# Interface mutations in a minibinder against HmuV

The target was the hemin import ATP-binding protein HmuV.

Target sequence: MTLLSVDSLSVRLRTRPVLSDVSFSVGPRECVGLIGPNGAGKTTLLRAILGLVPHSGHSSLAALPPRDRGRAAAWMPQARDIAWPVSVETLVALGRTPHLSGLQGISAADRAHVDAALDTMGLDALRHRTATRLSGGEQAMVLIARALAQDTPLLMADEPIAGLDPANQISTMEVFAGLAKEGRAVIVSIHDLGLAARHCTRLILLGDGGIAADGPPDAVLTPDNLARIFHVSAHYAHTPQGPVFQPLEVTR

Starting binder sequence: MKEEVIEEFFEDFFDYLEENNLPKDPDKLLLEFVRFGRQWFEKNGIENDFQFSWELEDLLFEYLKEYR

Predicted structure:
């Protein structure tokens, strides 16, 4: 079963090519780390897949009617400050709007999804708190919970752990990996190659305007790819506690 | 998205709020806004999926600060 297919997708921003001839597919039970240096096109790819930027080629999500896309995929853009002084549970409940019809209110089933999302992100104690009064890290957890409440086969997130302390980074990646183990798919752009190696089932490395590598972490985080695309050397080893990855030196 | 589309959207939204005498509670207003927006864009044949465009939520907050 394919949850996302991308075929010969290309994107230009104004006159500049950003991505050329990108093809891949994602099935259930995959936690895909989208990696690459800044400017490699990670955000552009995710937005093009969702139909949020013009592109040539095909994205199975962009091809869906708008109503169906919100039930097929959840989307988390790069971290944003929450400016609206509403409760945490109301923000999380916004994830349910693709499932509403007409002027219906939030159903008992919708509340169950909101409750589960709050619990998964450890937000139950904060659910009545006005979201603008939360720390930036707490606000990020709320926005992840909103995406979880949407209850879609695919979750796509752009740098969801950027700026979080280490405990929240790890907990969040564990949530994403858990979704994959439960049968869903996740695509997450991520700068931390160590967390990507530890939690993702697959990495897609963007470089030189397209996909430079796609496969299990061991097949993607090779010395050659690290040197060519990231310009670093690294320590990458498997331990009883899982893989350990540490960038070491800039290579020239 | 064109400014004319955004202006028409908010005019229709505020008309909807007045016609339905909806409460000033920020939580309820935000939920109504998102639900109304999804229906409005679908009804008007605009492909932009409202759920994926968080920019409109930011605009609503700015409009409501000035609407008072």
């Amino acid at each position: 079963m394919t949850l996302l297919s991308v075929d010969s997708l290309s994107v230009r921003l104004r006159t500049r090519p950003v991505l050329s001839d990108v093809s891949f597919s994602v099935g259930p039970r995959e936690c895909v780390g989208l990696i690459g240096p800044n400017g490699a096109g990670k955000t552009t790819l995710l937005r093009a897949i969702l139909g949020l930027v013009p592109h040539s080629g095909h994205s199975s999500l962009a091809a869906l009617p708008p109503r169906d896309r919100g039930r097929a995929a959840a989307w988390m853009p790069q971290a944003r400050d929450i400016a609206w002084p509403v409760s945490v549970e109301t923000l999380v409940a916004l994830g349910r709007t693709p499932h509403l019809s007409g002027l219906q209110g939030i159903s008992a089933a919708d509340r169950a999804h909101v409750d589960a999302a709050l619990d998964t992100m450890g937000l139950d104690a904060l659910r009545h708190r006005t979201a603008t009064r939360l720390s930036g890290g707490e606000q990020a957890m709320v926005l992840i919970a909103r995406a979880l409440a949407q209850d879609t086969p695919l979750l796509m997130a752009d740098e969801p752990i950027a700026g979080l302390d280490p405990a929240n980074q790890i907990s969040t990646m564990e949530v994403f990996a858990g979704l994959a183990k439960e049968g869903r798919a996740v695509i997450v752009s991520i700068h931390d190659l160590g967390l990507a190696a530890r939690h993702c089932t697959r990495l897609i490395l963007l470089g030189d305007g397209g996909i430079a590598a796609d496969g299990p972490p061991d097949a993607v985080l090779t010395p050659d790819n690290l040197a060519r695309i990231f310009h670093v050397s690294a320590h990458y080893a498997h331990t009883p506690q899982g893989p350990v990855f540490q960038p070491l030196e800039v290579t020239r | 998205m064109k400014e004319e589309v955004i202006e028409e959207f908010f005019e229709d939204f505020f008309d909807y709020l007045e016609e339905n005498n909806l409460p000033k509670d920020p939580d309820k207003l935000l939920l109504e806004f998102v639900r109304f927006g999804r229906q409005w864009f679908e009804k008007n044949g605009i492909e932009n999926d409202f759920q994926f465009s968080w920019e409109l939520e930011d605009l609503l907050f700015e409009y409501l600060k000035e609407y008072r």

Nothing was measured; all structures and effects on binding were predicted computationally.

## Binder helices 2 and 3

Round 1 introduced L31N and F61L, and predicted binding declined sharply. Binder Leu31 had rested on target Thr90, and binder Phe61 on target Ala83, Trp84 and Pro85. The variant could not be placed reliably, so poorer nonpolar packing was only a possible cause.

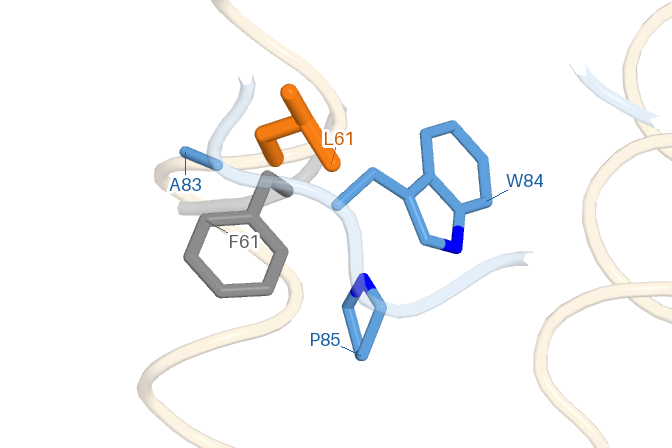
F61L is shown beside target Ala83, Trp84 and Pro85, with the old side chain gray, the new one orange and target residues blue. These views use one predicted model apiece and draw its polar contacts as dashes; the text follows the consensus of the predictions, so the two can differ.

Relative to the best design so far, still the starting sequence, R35S and L64E left the modelled association essentially unaltered. Binder Ser35 lost the arginine's packing on target Leu100 and Leu103 but kept its hydrogen bond to the Gly102 backbone. Binder Glu64 still lay against target Trp84.

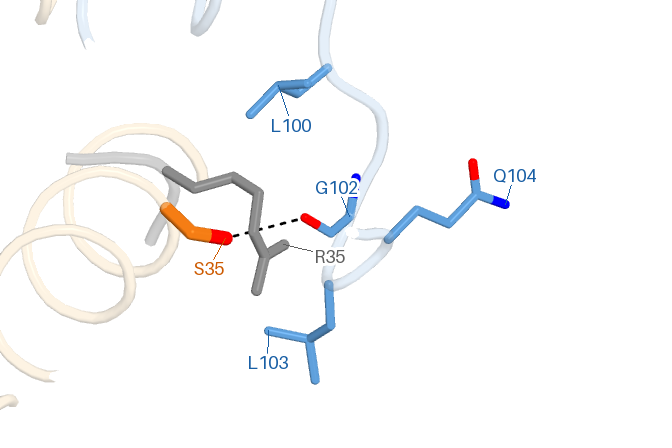
R35S is shown with target Leu100, Gly102, Leu103 and Gln104.

According to the prediction, the D27N/E57D variant bound worse than the starting design. Binder Asp27 had hydrogen-bonded to target Ser87 and Thr90, while binder Glu57 had formed a salt bridge with target Arg146. Neutralizing one acid or shortening the other may have disturbed these links, although no dependable pose emerged.

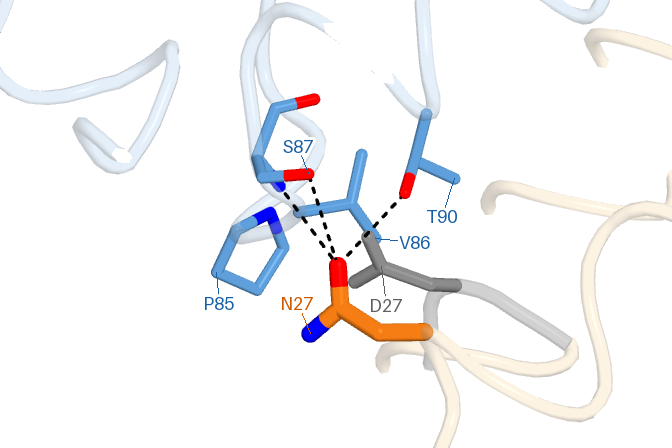
D27N is shown with target Pro85, Val86, Ser87 and Thr90.

With L60E and L64F in place, the binder was expected to bind less well. Both leucines had contacted target Trp84. The variant's position was uncertain, but a charge or a bulkier neighbor may have fitted poorly against that indole ring.

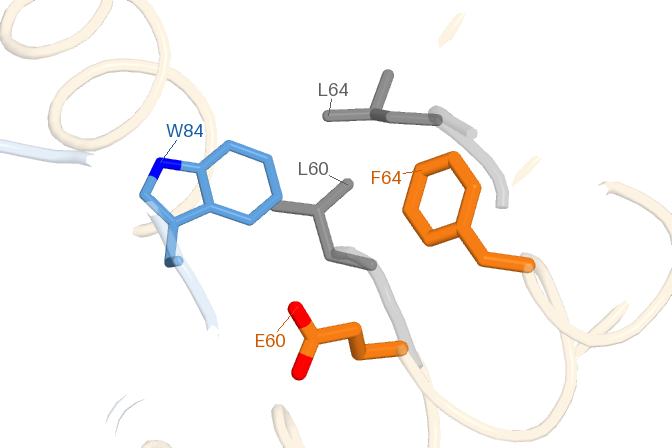
L60E and L64F are overlaid on the earlier design's pose beside target Trp84.

## The binder loop and its flanking helices

Round 5 introduced R38Y and D49N, and predicted binding improved greatly. Binder Tyr38 kept the arginine's contact with target Thr97 and added Pro98, whose ring is a natural partner for an aromatic side chain. Binder residue 49 moved from target Pro66 to Leu52, and binder Asn48 gained a backbone hydrogen bond to target Arg69. Neither mutation was tested alone; both were carried forward.

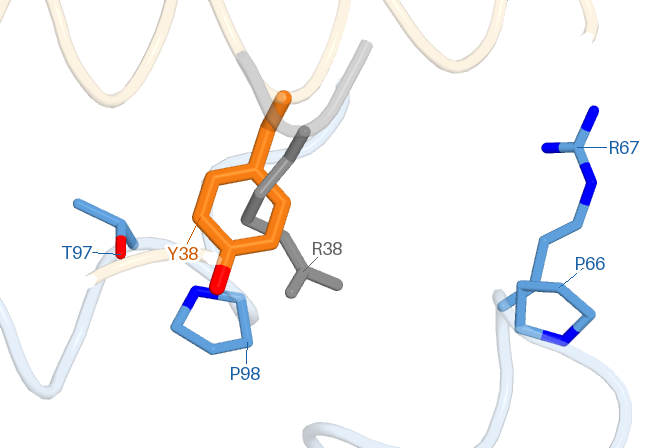
R38Y is shown with target Pro66, Arg67, Thr97 and Pro98.

Relative to this new best design so far, L30I and E57K weakened the computed association. Binder Ile30 retained the contacts with target Trp84, Val86 and Leu94. Binder Lys57, however, lost the salt bridge to target Arg146, suggesting that a positive charge was unwelcome there.

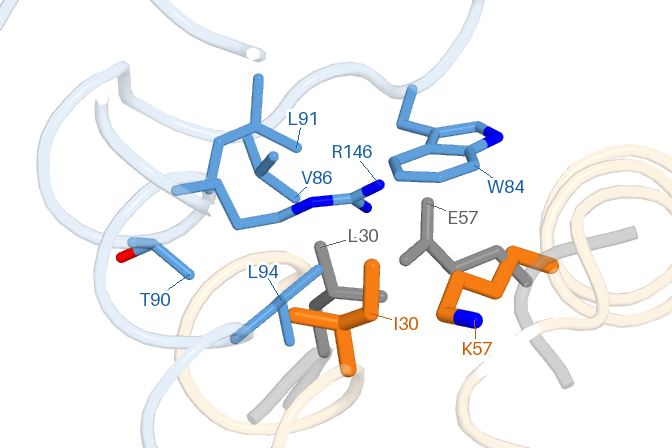
L30I and E57K are shown with target Trp84, Val86, Leu94 and Arg146.

The F50K/Q51F variant was predicted to bind worse than the best design so far. Binder Phe50 had nestled among target Leu50, Leu61, Arg69 and Ala73, and binder Gln51 had hydrogen-bonded to target Trp75. Neither replacement made a lasting contact, and neighboring loop contacts vanished, perhaps because a hydrophobic anchor was gone.

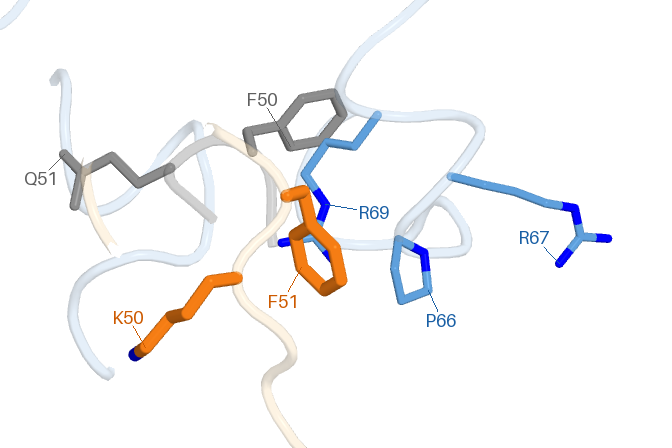
F50K and Q51F are shown near target Pro66, Arg67 and Arg69, with the old binder overlaid on the new pose.

With R35Q and N48I in place, modelled binding was poorer. Binder Gln35 still touched target Leu100. Binder Ile48 only grazed target Pro66 and lacked the backbone hydrogen bond to Arg69, while binder Leu31 lost contact with target Ala93. These losses may have contributed.

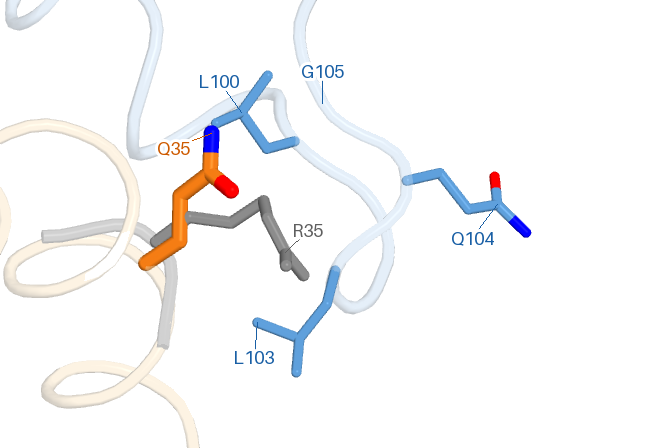
R35Q is shown with target Leu100, Leu103, Gln104 and Gly105.

Round 9 introduced L31V and E57L, and predicted binding fell steeply. Binder Leu31 had spanned target Thr90, Ala93 and Leu94, whereas the shorter valine scarcely reached Thr90. Binder Leu57 met target Trp84 but could not pair with Arg146. New contacts around target Trp84 and Pro85 apparently failed to compensate.

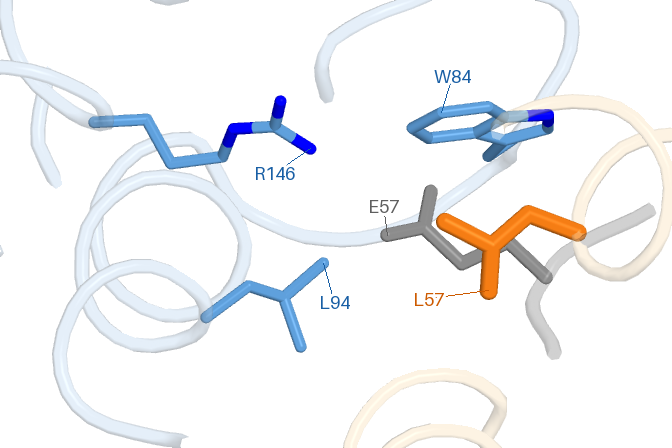
E57L is shown with target Trp84, Leu94 and Arg146.

Relative to the best design so far, D27Y and E42D greatly weakened the modelled association. No reliable pose emerged. Bulky binder Tyr27 may have disrupted the hydrogen bonds to target Ser87 and Thr90, and shortening binder Glu42 may have strained its salt bridge with target Arg67.

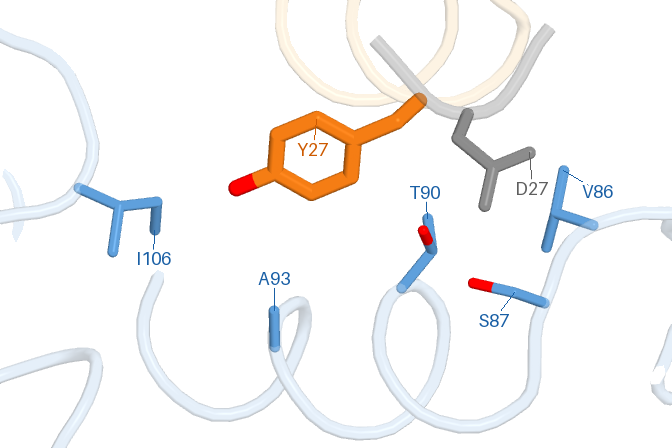
D27Y is shown with target Val86, Ser87, Thr90, Ala93 and Ile106.

According to the prediction, the Y38S/N48A variant bound far worse. Binder Ser38 seemed too small to reach target Thr97 and Pro98, and binder Ala48 lost the backbone hydrogen bond to target Arg69. Helix 2 also gave up contacts with target Ala93 and Leu100.

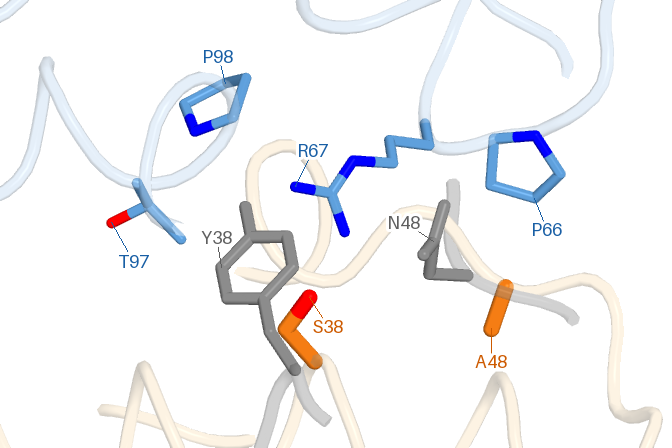
Y38S and N48A are shown with target Pro66, Arg67, Thr97 and Pro98.

With L31G and E47D in place, the binder was expected to bind much less well. Binder Asp47 preserved the salt bridge to target Arg69, but binder Gly31 had no side chain to cover target Thr90, Ala93 and Leu94. Lost packing, perhaps with a less stable helix, seemed the likelier cause.

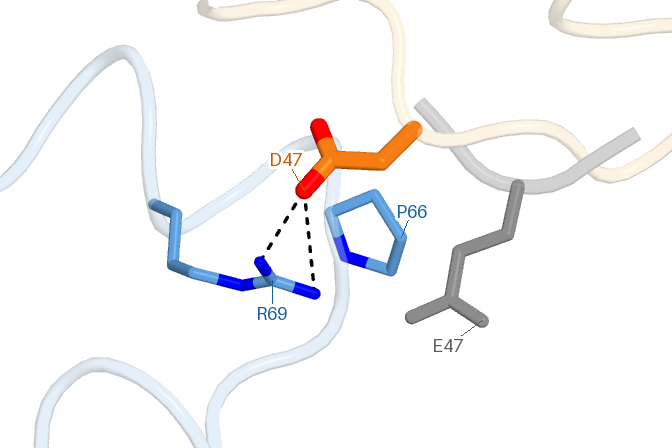
E47D is shown with target Pro66 and Arg69.

Round 13 introduced Y38R and D58F, and the computed outcome was a large decline in binding. The pair removed the aromatic ring on target Pro98 and the acid paired with target Arg80. Either loss could have mattered, and the variant's placement was too uncertain to say more.

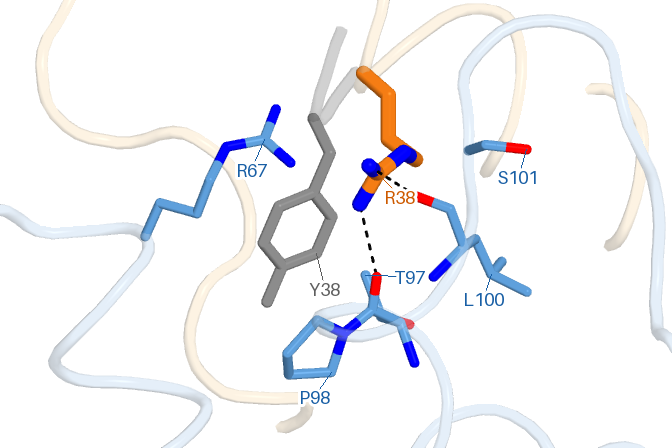
Y38R is shown with target Arg67, Thr97, Pro98 and Leu100.

Relative to the best design so far, E32Y and E57D severely weakened the predicted association. Binder residue 32 made no persistent contact in either form, and binder Asp57 still paired with target Arg146. Elsewhere, binder Leu30 and Leu31 lost target Trp84 and Thr90, respectively, but contacts at the mutated sites did not explain the drop.

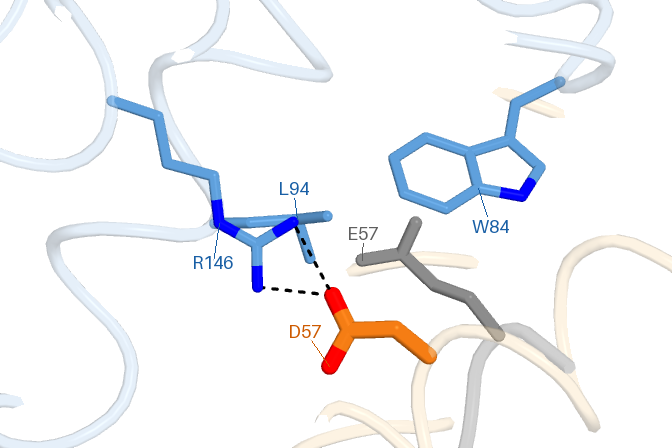
E57D is shown with target Trp84, Leu94 and Arg146.

The Q51F/F52D variant was predicted to bind better than the best design so far, and both mutations were kept. Binder Phe51 settled among target Leu50, Leu52, Pro66, Arg69, Gly70 and Trp75, a largely nonpolar patch suited to a ring. Binder Asp52 only brushed the target. Q51F had made no lasting contact alongside F50K, so its fit probably depended on its neighbors.

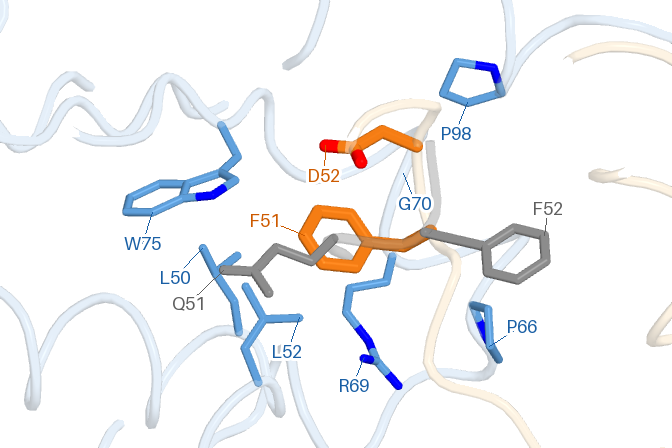
Q51F and F52D are shown near target Leu50, Leu52, Pro66, Arg69 and Trp75, with the old binder overlaid on the new pose.

## The whole interface

The best design overall carried R38Y, D49N, Q51F and F52D. Its interface was modelled with confidence, and its predicted binding far exceeded that of the starting design.

Final binder sequence: MKEEVIEEFFEDFFDYLEENNLPKDPDKLLLEFVRFGYQWFEKNGIENNFFDSWELEDLLFEYLKEYR

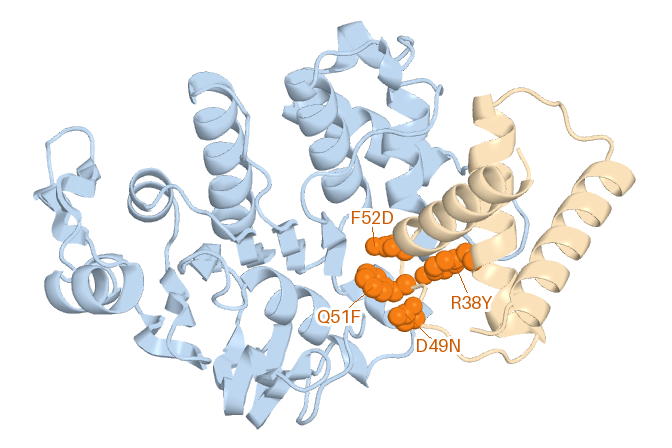
The final complex is shown with the target pale blue, the binder pale orange and side chains that differ from the start as orange spheres.

Because mutations came in pairs, preferences at single positions remained inferences. On binder helix 2, the predictions favored aspartate at 27 for target Ser87 and Thr90, aliphatic residues at 30, 31 and 34 along target Val86 to Thr97, and an aromatic ring at 38 against target Pro98. In the loop, they favored phenylalanine at 51 near target Trp75, accompanied by binder Asn49, Phe50 and Asp52.

On helix 3, the favored designs kept glutamate at 57 and aspartate at 58 for target Arg146 and Arg80, respectively, and hydrophobic residues at 60 and 61 around target Trp84. Binder Trp54, never varied, lay against target Pro77 and Leu143.

The predictions tolerated R35S with L64E. They disfavored variants with smaller or polar residues at 31, serine or arginine at 38, lysine at 50, glutamate at 60, or any tested replacement of the acids at 27, 57 and 58.